Researcher: The target is collagen alpha-1(XII) chain-like isoform X1, possibly just one domain: MRTGLPPALAALGAALLLSAVEAEGMECLTRAEADIMLLVDGSWSVGRANFRTVRSFISRIVEAFEIGPQRVQIGLAQYSGDPRTEWQLNAHRDKKSLLQAVANLPYKGGNTLTGLALNFIRQQNFKTQAGMRPRARKVGILITDGKSQDDVEAPSKKLKDEGVELFAVGIKNADEGELKMIATDPDDIHTYNVADFESLSTIVDDLTINLCNSVKGPGDLEAPSDLVISERTHRSFRVSWKPPSDSVDRYKVEYYPVSGGKRQEFSVNRLKTSTVLKDLEPEAEYVVNVYSMVEKEYSEPLKGTGKTSK

The starting design is a 71-residue minibinder: DDIDPNDEINILVKRHKGYRHAFVSVYSRRRREKYKFYYYKFDSDGNLLEEKAFDSYSELWAFYKELFKGQ

Predicted starting complex, target first:
Amino acid sequence: MRTGLPPALAALGAALLLSAVEAEGMECLTRAEADIMLLVDGSWSVGRANFRTVRSFISRIVEAFEIGPQRVQIGLAQYSGDPRTEWQLNAHRDKKSLLQAVANLPYKGGNTLTGLALNFIRQQNFKTQAGMRPRARKVGILITDGKSQDDVEAPSKKLKDEGVELFAVGIKNADEGELKMIATDPDDIHTYNVADFESLSTIVDDLTINLCNSVKGPGDLEAPSDLVISERTHRSFRVSWKPPSDSVDRYKVEYYPVSGGKRQEFSVNRLKTSTVLKDLEPEAEYVVNVYSMVEKEYSEPLKGTGKTSK
Amino acid sequence: DDIDPNDEINILVKRHKGYRHAFVSVYSRRRREKYKFYYYKFDSDGNLLEEKAFDSYSELWAFYKELFKGQ
Repeated sequence: MRTGLPPALAALGAALLLSAVEAEGMECLTRAEADIMLLVDGSWSVGRANFRTVRSFISRIVEAFEIGPQRVQIGLAQYSGDPRTEWQLNAHRDKKSLLQAVANLPYKGGNTLTGLALNFIRQQNFKTQAGMRPRARKVGILITDGKSQDDVEAPSKKLKDEGVELFAVGIKNADEGELKMIATDPDDIHTYNVADFESLSTIVDDLTINLCNSVKGPGDLEAPSDLVISERTHRSFRVSWKPPSDSVDRYKVEYYPVSGGKRQEFSVNRLKTSTVLKDLEPEAEYVVNVYSMVEKEYSEPLKGTGKTSK
Repeated sequence: DDIDPNDEINILVKRHKGYRHAFVSVYSRRRREKYKFYYYKFDSDGNLLEEKAFDSYSELWAFYKELFKGQ
């Protein structure tokens, strides 16, 4: 019999402790840091009664996550004409405080300028001075009941290009084509469109599951370039590279025989642009991969081959 | 046993009728994709009752939908 992986069992142990009470529920136990901005339509067409339903929907999403500066941070901006930050990403450091803020979220009223609101969160909320963590996943969740009066394509593209994963929830008169344009691909993960506010309850689990499984990080790291093999001996050679234009924490060098064999790897200080691979076999060709690294993120590899001499 | 120690583990737990259902996926930061998918079922005492492995994200979550069909 094969048991599950040790990391999965350790995480399940923690979940069992948290769930000592026998109740229905859903919990996302990711170790990853995530910064989630809710962008909530507060236009006149929503109305006070329906806005209460939106608050309940949001509360159910919040309840599934571990809220804190080392896990999930959830900020909220309401828009109806001019967007307004209701609270920043780092404002609520625990679930209780955050749920209270959701329960007390005031209804604003006004027009529907979704493009302006998308630019607003990019410019105002996804900033380190506003509580964004550069290494955390960046997620935006749009909740709207109507078609935008302004352009949404350019603002949504800018957010996505900056590494923000966008989910779109449409209700009633929302335009499905617009939602799909805003949301990240694929649509079956990121786009939700329901006929009325009461139907929000039918999608909360699916949205929660897909939020929990979100794994988008910051934008792509720049790989090193210009791989050069030099100083060959029968059991070693030097690997050199050009650093990327952006700073990195370190480089990871991976190598293994082209013929197949044990993969070996090690880290190299960010100030180094070369290293010597030792204890290689004579007349052997090796695959070499060099990665830029920042925190736990890797670039695409700079790939090449090197061959030892006779 | 090719799991990079930097790989990210996502766990979703659903508590339902005295059972805990864990849906696990592993994301490779190097490959930038999810590549391992598991399901575990536990009773209220923490005893492992069932375990399954899946080849894809789609298979894992199709199993979820079938398991909680009509819930």

How does it sit?

Modeller: Its first strand pairs with the target strand from Gly25 to Leu29, while its helix lies against the target helix around Ile209. Every structure and binding effect here is computed, not measured.

Researcher: Does Y27E/R29I leave binding intact?

Modeller: No, it is predicted to impair binding severely. Binder Tyr27, on the second strand, rests on target Val215, whereas glutamate only grazes Lys216. In the following loop, isoleucine loses binder Arg29's salt bridge to target Glu297. Either loss could matter, and the starting design remains the incumbent.

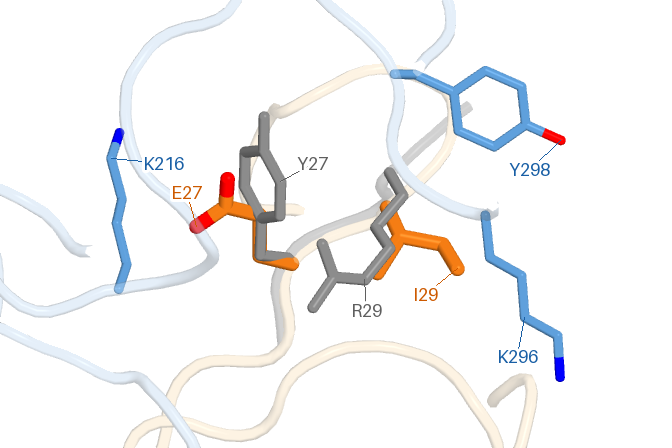
R29I and Y27E near target Lys216, Lys296 and Tyr298, with the old binder laid onto the new pose, old side chains gray, new ones orange and target residues blue. The close-ups each come from a single predicted structure, whose polar contacts are dashed; only those that persist from model to model count as bonds in the text.

Researcher: Is the interaction likely to be reinforced by I9Y/W61F?

Modeller: Yes, reinforcement is predicted, and this becomes the incumbent. Binder position 9, on the first strand, trades target Pro7 for Leu9. On the binder helix, phenylalanine keeps tryptophan's contact with target Ile209 and exchanges Asn213 for Ile189 and Asn210. The pose shifts, bringing binder Phe23 onto target Ile209. The smaller ring may fit this hydrophobic patch better, but neither mutation is tested alone.

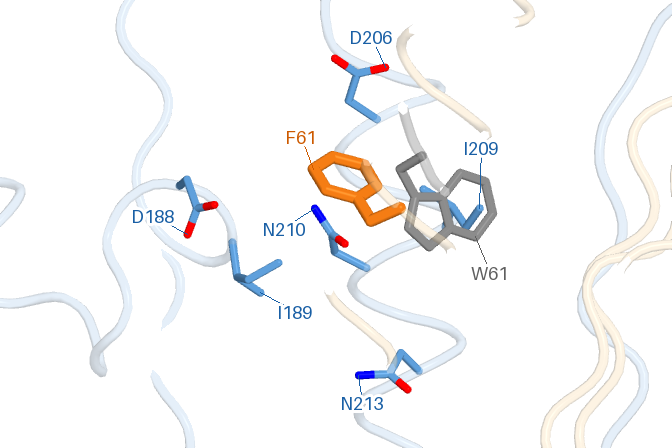
W61F among target Ile189, Ile209, Asn210 and Asn213.

Researcher: What happens to binding when the binder carries V13H/Y40L?

Modeller: Predicted binding stays level, so the incumbent stands. Binder His13 keeps valine's backbone pairing with target Glu27, adding another hydrogen bond to it and packing against Leu16. On the third strand, binder position 40 switches from target Leu5 to Leu9. The extra contacts bring no evident benefit.

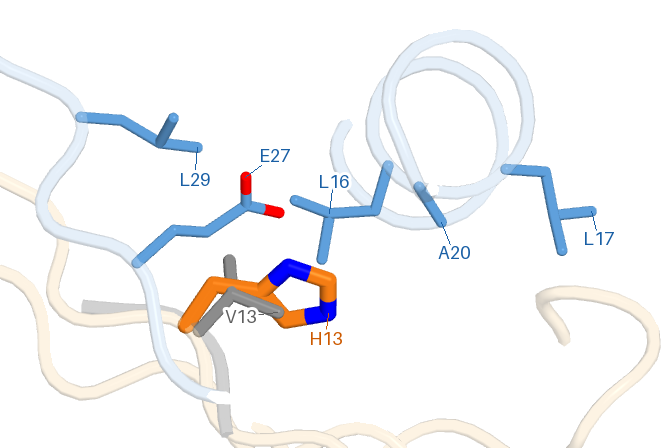
V13H beside target Leu16, Glu27 and Leu29.

Researcher: What's D2N/Y57F likely to do to binding?

Modeller: Diminish it sharply, by the prediction, so both are dropped. Binder loop position 2, previously without a steady partner, reaches target Pro7. On the binder helix, removing Tyr57's hydroxyl eliminates hydrogen bonds to target Asn210 and the Ile209 backbone, and the pose shifts. Those bonds may hold the helix in place, though D2N could share the blame.

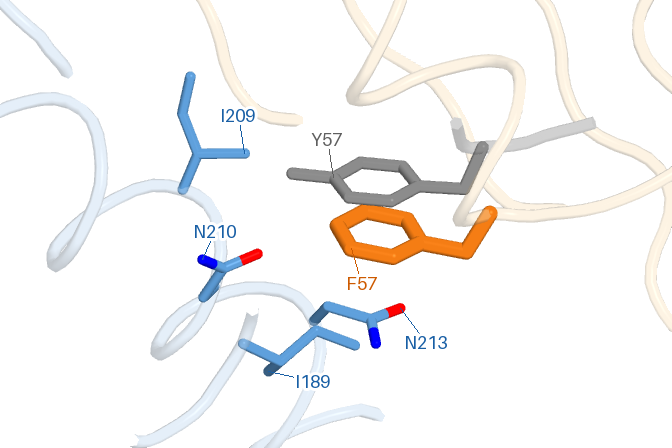
Y57F with target Ile189, Ile209, Asn210 and Asn213.

Researcher: Does I3W/Y35D leave binding intact?

Modeller: Yes, modelled binding is essentially untouched. Binder Trp3 gives a previously unengaged loop position contacts with target Pro6 and Ala8, while Asp35, on the binder's third strand, gives up tyrosine's contact with target Lys216. Gain and loss may cancel in the shifted pose. Neither mutation is kept.

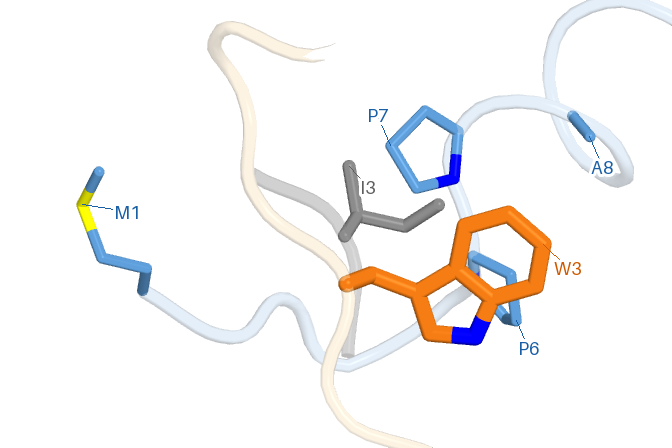
I3W near target Pro6 and Ala8, with the old binder laid onto the new pose.

Researcher: Is I11V/Y38L likely to reinforce the interaction?

Modeller: No, it is expected to stay as is, and so does the incumbent. The shorter binder Val11 loses side-chain packing against target Leu29 but retains the backbone hydrogen bond, which may be what counts. Binder position 38, on the third strand, has no stable partner either way.

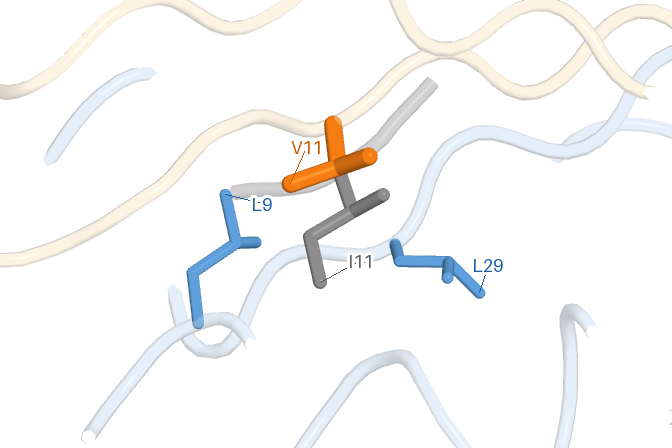
I11V with target Leu9 and Leu29.

Researcher: What happens to binding with N10R/Y64N?

Modeller: Predicted binding deteriorates greatly, and the pair is discarded. Binder Asn10, on the pairing strand, hydrogen-bonds to target Thr30 and the Cys212 backbone. Arginine finds other backbone partners but brings its positive charge near target Arg137. On the helix, binder Asn64 keeps tyrosine's hydrogen bond to target Asp206 but loses packing against Asp206 and Ile209. The pose shifts, and both repulsion and the missing ring are plausible causes.

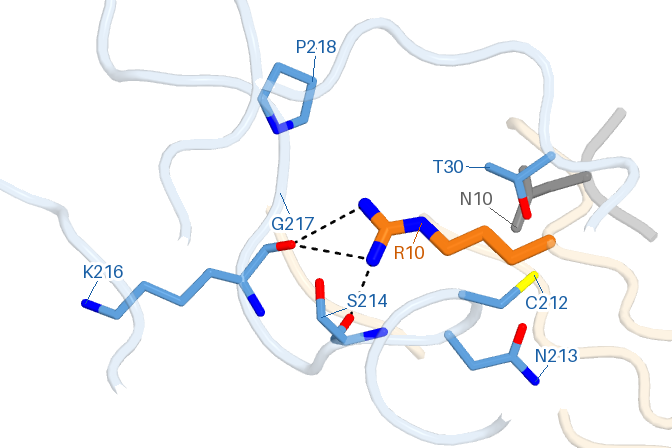
N10R among target Thr30, Cys212, Ser214 and Lys216.

Researcher: What's Y9I/R29P likely to do?

Modeller: Likely nothing to computed binding, so the incumbent holds. Returning binder position 9 to isoleucine gives up packing against target Leu9. Binder Pro29 removes a positive charge near target Arg135, rests against Glu297 and makes a backbone hydrogen bond with Tyr298. These effects may offset each other.

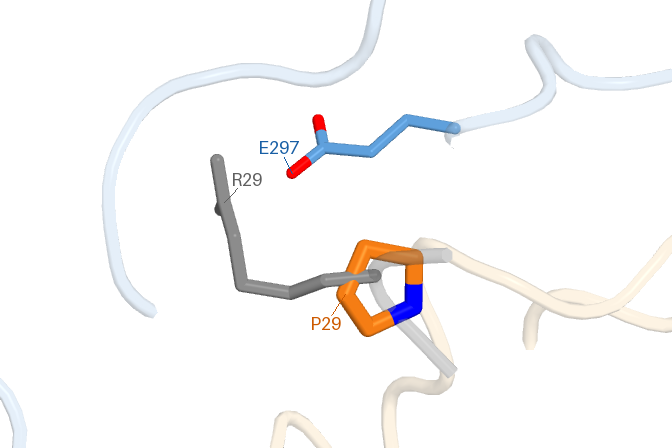
R29P beside target Glu297, with the old binder laid onto the new pose.

Researcher: Does binding survive E8R/F42Y?

Modeller: Yes, it is predicted to be essentially unchanged, and neither is adopted. Binder position 8, on the first strand, only skims the target loop around Gly217 with either charge. On the third strand, binder Phe42 leans on target Leu17, while tyrosine just brushes Leu9 and Gly13. Neither position seems to contribute much in this pose.

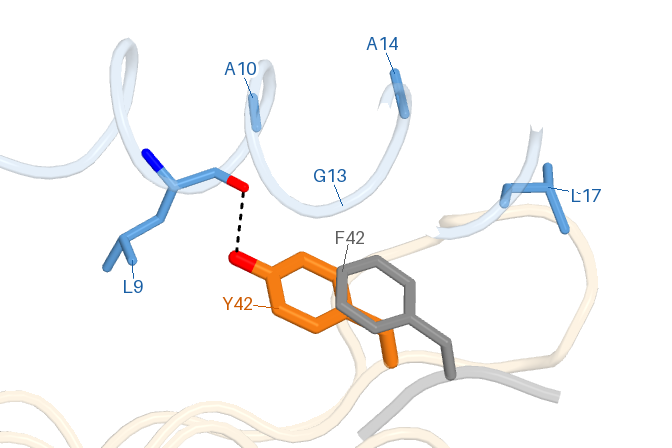
F42Y near target Leu9, Gly13 and Leu17.

Researcher: Is the interaction likely to be strengthened by V24I/R32K?

Modeller: No, the prediction leaves it as is, and the incumbent stays. Binder position 24, on the second strand, hardly reaches target Leu9 with either side chain. On the third strand, binder Lys32 loses arginine's salt bridge to target Glu300, suggesting that this bridge is dispensable or compensated elsewhere.

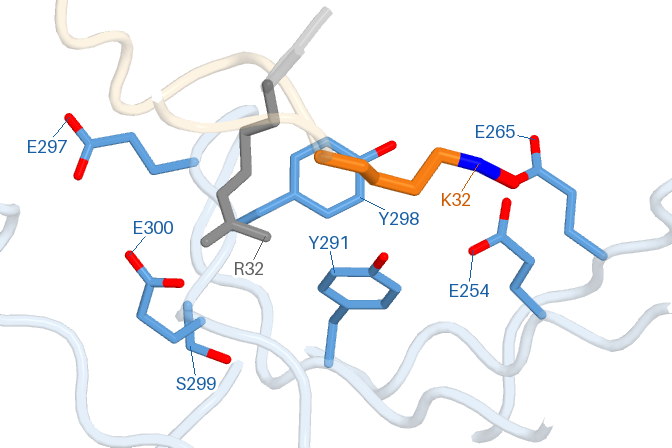
R32K near target Glu297, Tyr298 and Glu300.

Researcher: What happens when the binder carries N10T/Y64F?

Modeller: Predicted binding improves, making this the incumbent. Binder Thr10 keeps the hydrogen bond to target Thr30 but releases Cys212 and Lys216. Binder Phe64 loses the hydrogen bond to target Asp206, still packs against it and Ile209, and adds Met26 and Asp205. As the pose shifts, binder Tyr9 gains target Leu5, Pro7 and Ala10, while binder Lys65 loses its salt bridge to target Asp206. Threonine's preference for strands and the ring's broader packing may both help, but the trial cannot separate them.

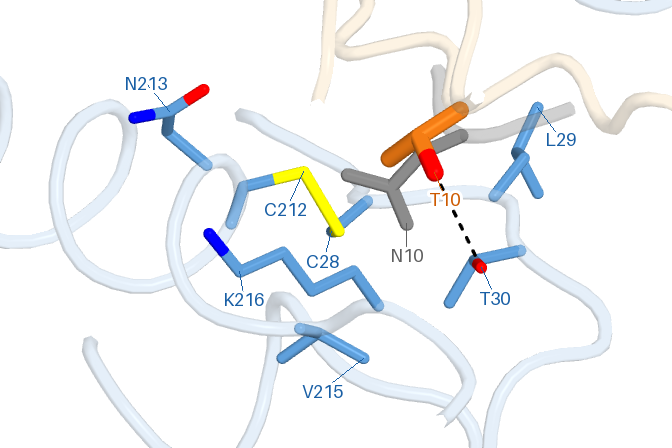
N10T among target Thr30, Cys212 and Lys216.

Researcher: What's D7K/K14L likely to do to binding?

Modeller: It is expected to diminish it drastically, so neither is retained. In the incumbent, binder loop residue Asp7 makes a backbone hydrogen bond with target Thr3. Binder Lys14, on the pairing strand, lies against target Met26 and forms a salt bridge with Asp205. Leucine cannot make that bridge, but the variant cannot be placed reliably, so this explanation is tentative.

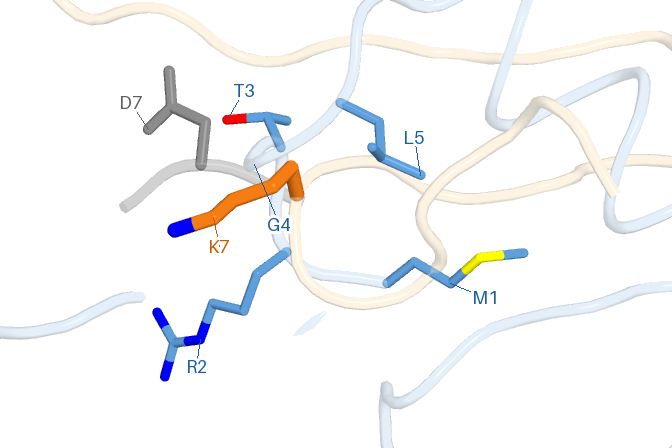
D7K near target Arg2 and Thr3, with the variant laid onto the earlier design's pose.

Researcher: Does K17H/Y57F leave binding intact?

Modeller: No, it impairs predicted binding, and the incumbent remains. Binder loop position 17 keeps its backbone hydrogen bond to target Glu24. Binder Phe57 preserves the packing but again loses the hydrogen bonds to target Ile209 and Asn210. Setbacks with different partner mutations point to the hydroxyl, without isolating it.

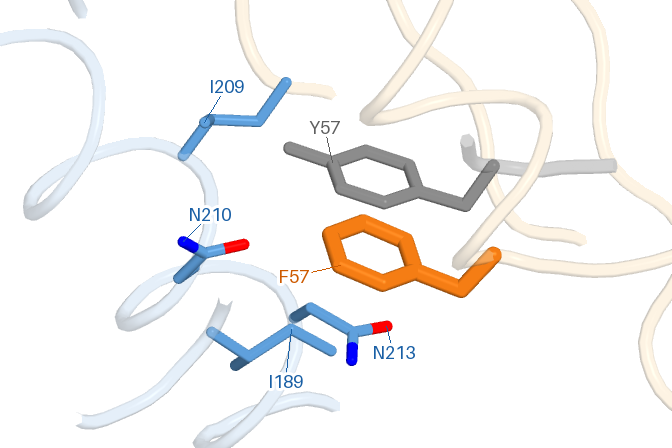
Y57F beside target Ile189, Ile209, Asn210 and Asn213.

Researcher: Is the interaction likely to be reinforced by K14L/F23Q?

Modeller: No, it is predicted to be badly undermined, and the pair is rejected. The binder gives up the lysine that pairs with target Asp205, and its second-strand ring against target Ile209 becomes a polar glutamine. Again no dependable pose emerges, so the new contacts are unknown. K14L is the common suspect, although its partners could also do harm.

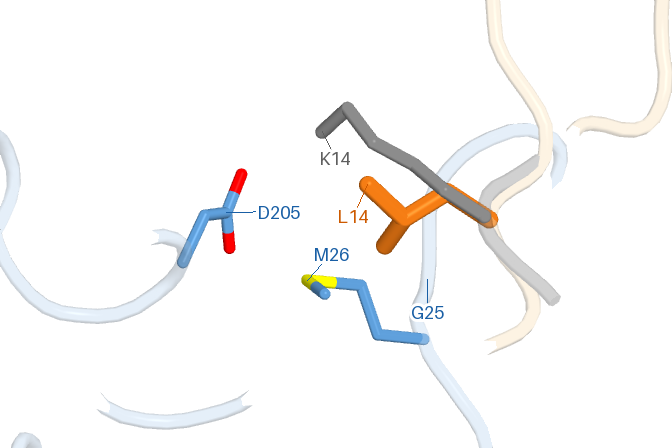
K14L near target Gly25, Met26 and Asp205, with the variant laid onto the earlier design's pose.

Researcher: Which design comes out best overall?

Modeller: The one carrying I9Y/N10T/W61F/Y64F, which has a confidently modelled interface and is predicted to bind far better than the start. Its sequence is: DDIDPNDEYTILVKRHKGYRHAFVSVYSRRRREKYKFYYYKFDSDGNLLEEKAFDSYSELFAFFKELFKGQ

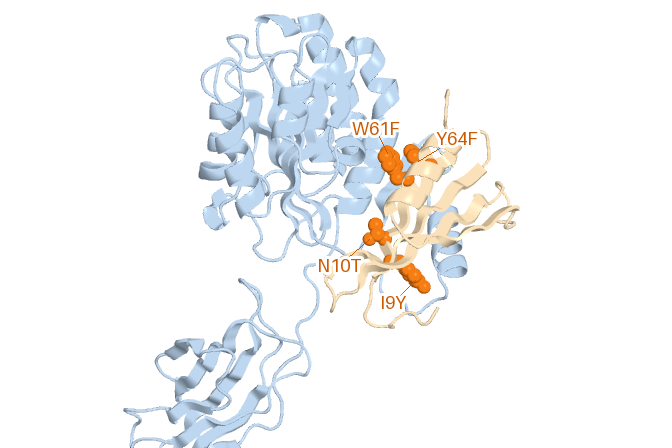
The final complex, with the target pale blue, the binder pale orange and side chains that differ from the start as orange spheres.

Researcher: So what does this target want from a binder?

Modeller: The predictions favor a strand whose Ile11, Val13 and Arg15 pair through their backbones with target Leu29, Glu27 and Gly25. Along it, they favor Tyr9 against the target's N-terminal segment, a small polar Thr10 at target Thr30, and a positive Lys14 facing target Asp205. They also favor a hydrophobic cluster of binder Leu12, Phe23, Phe61 and Phe64 around target Ile209, with binder Tyr57 supplying a hydroxyl for hydrogen bonds.

Since the mutations come in pairs, the cautions are inferences. On the binder, avoid removing the charge at 14, the hydroxyl at 57 or the rings at 23 and 64, placing arginine at 10, or combining Y27E with R29I. Extra contacts at the edges of the interface do not reliably improve predicted binding.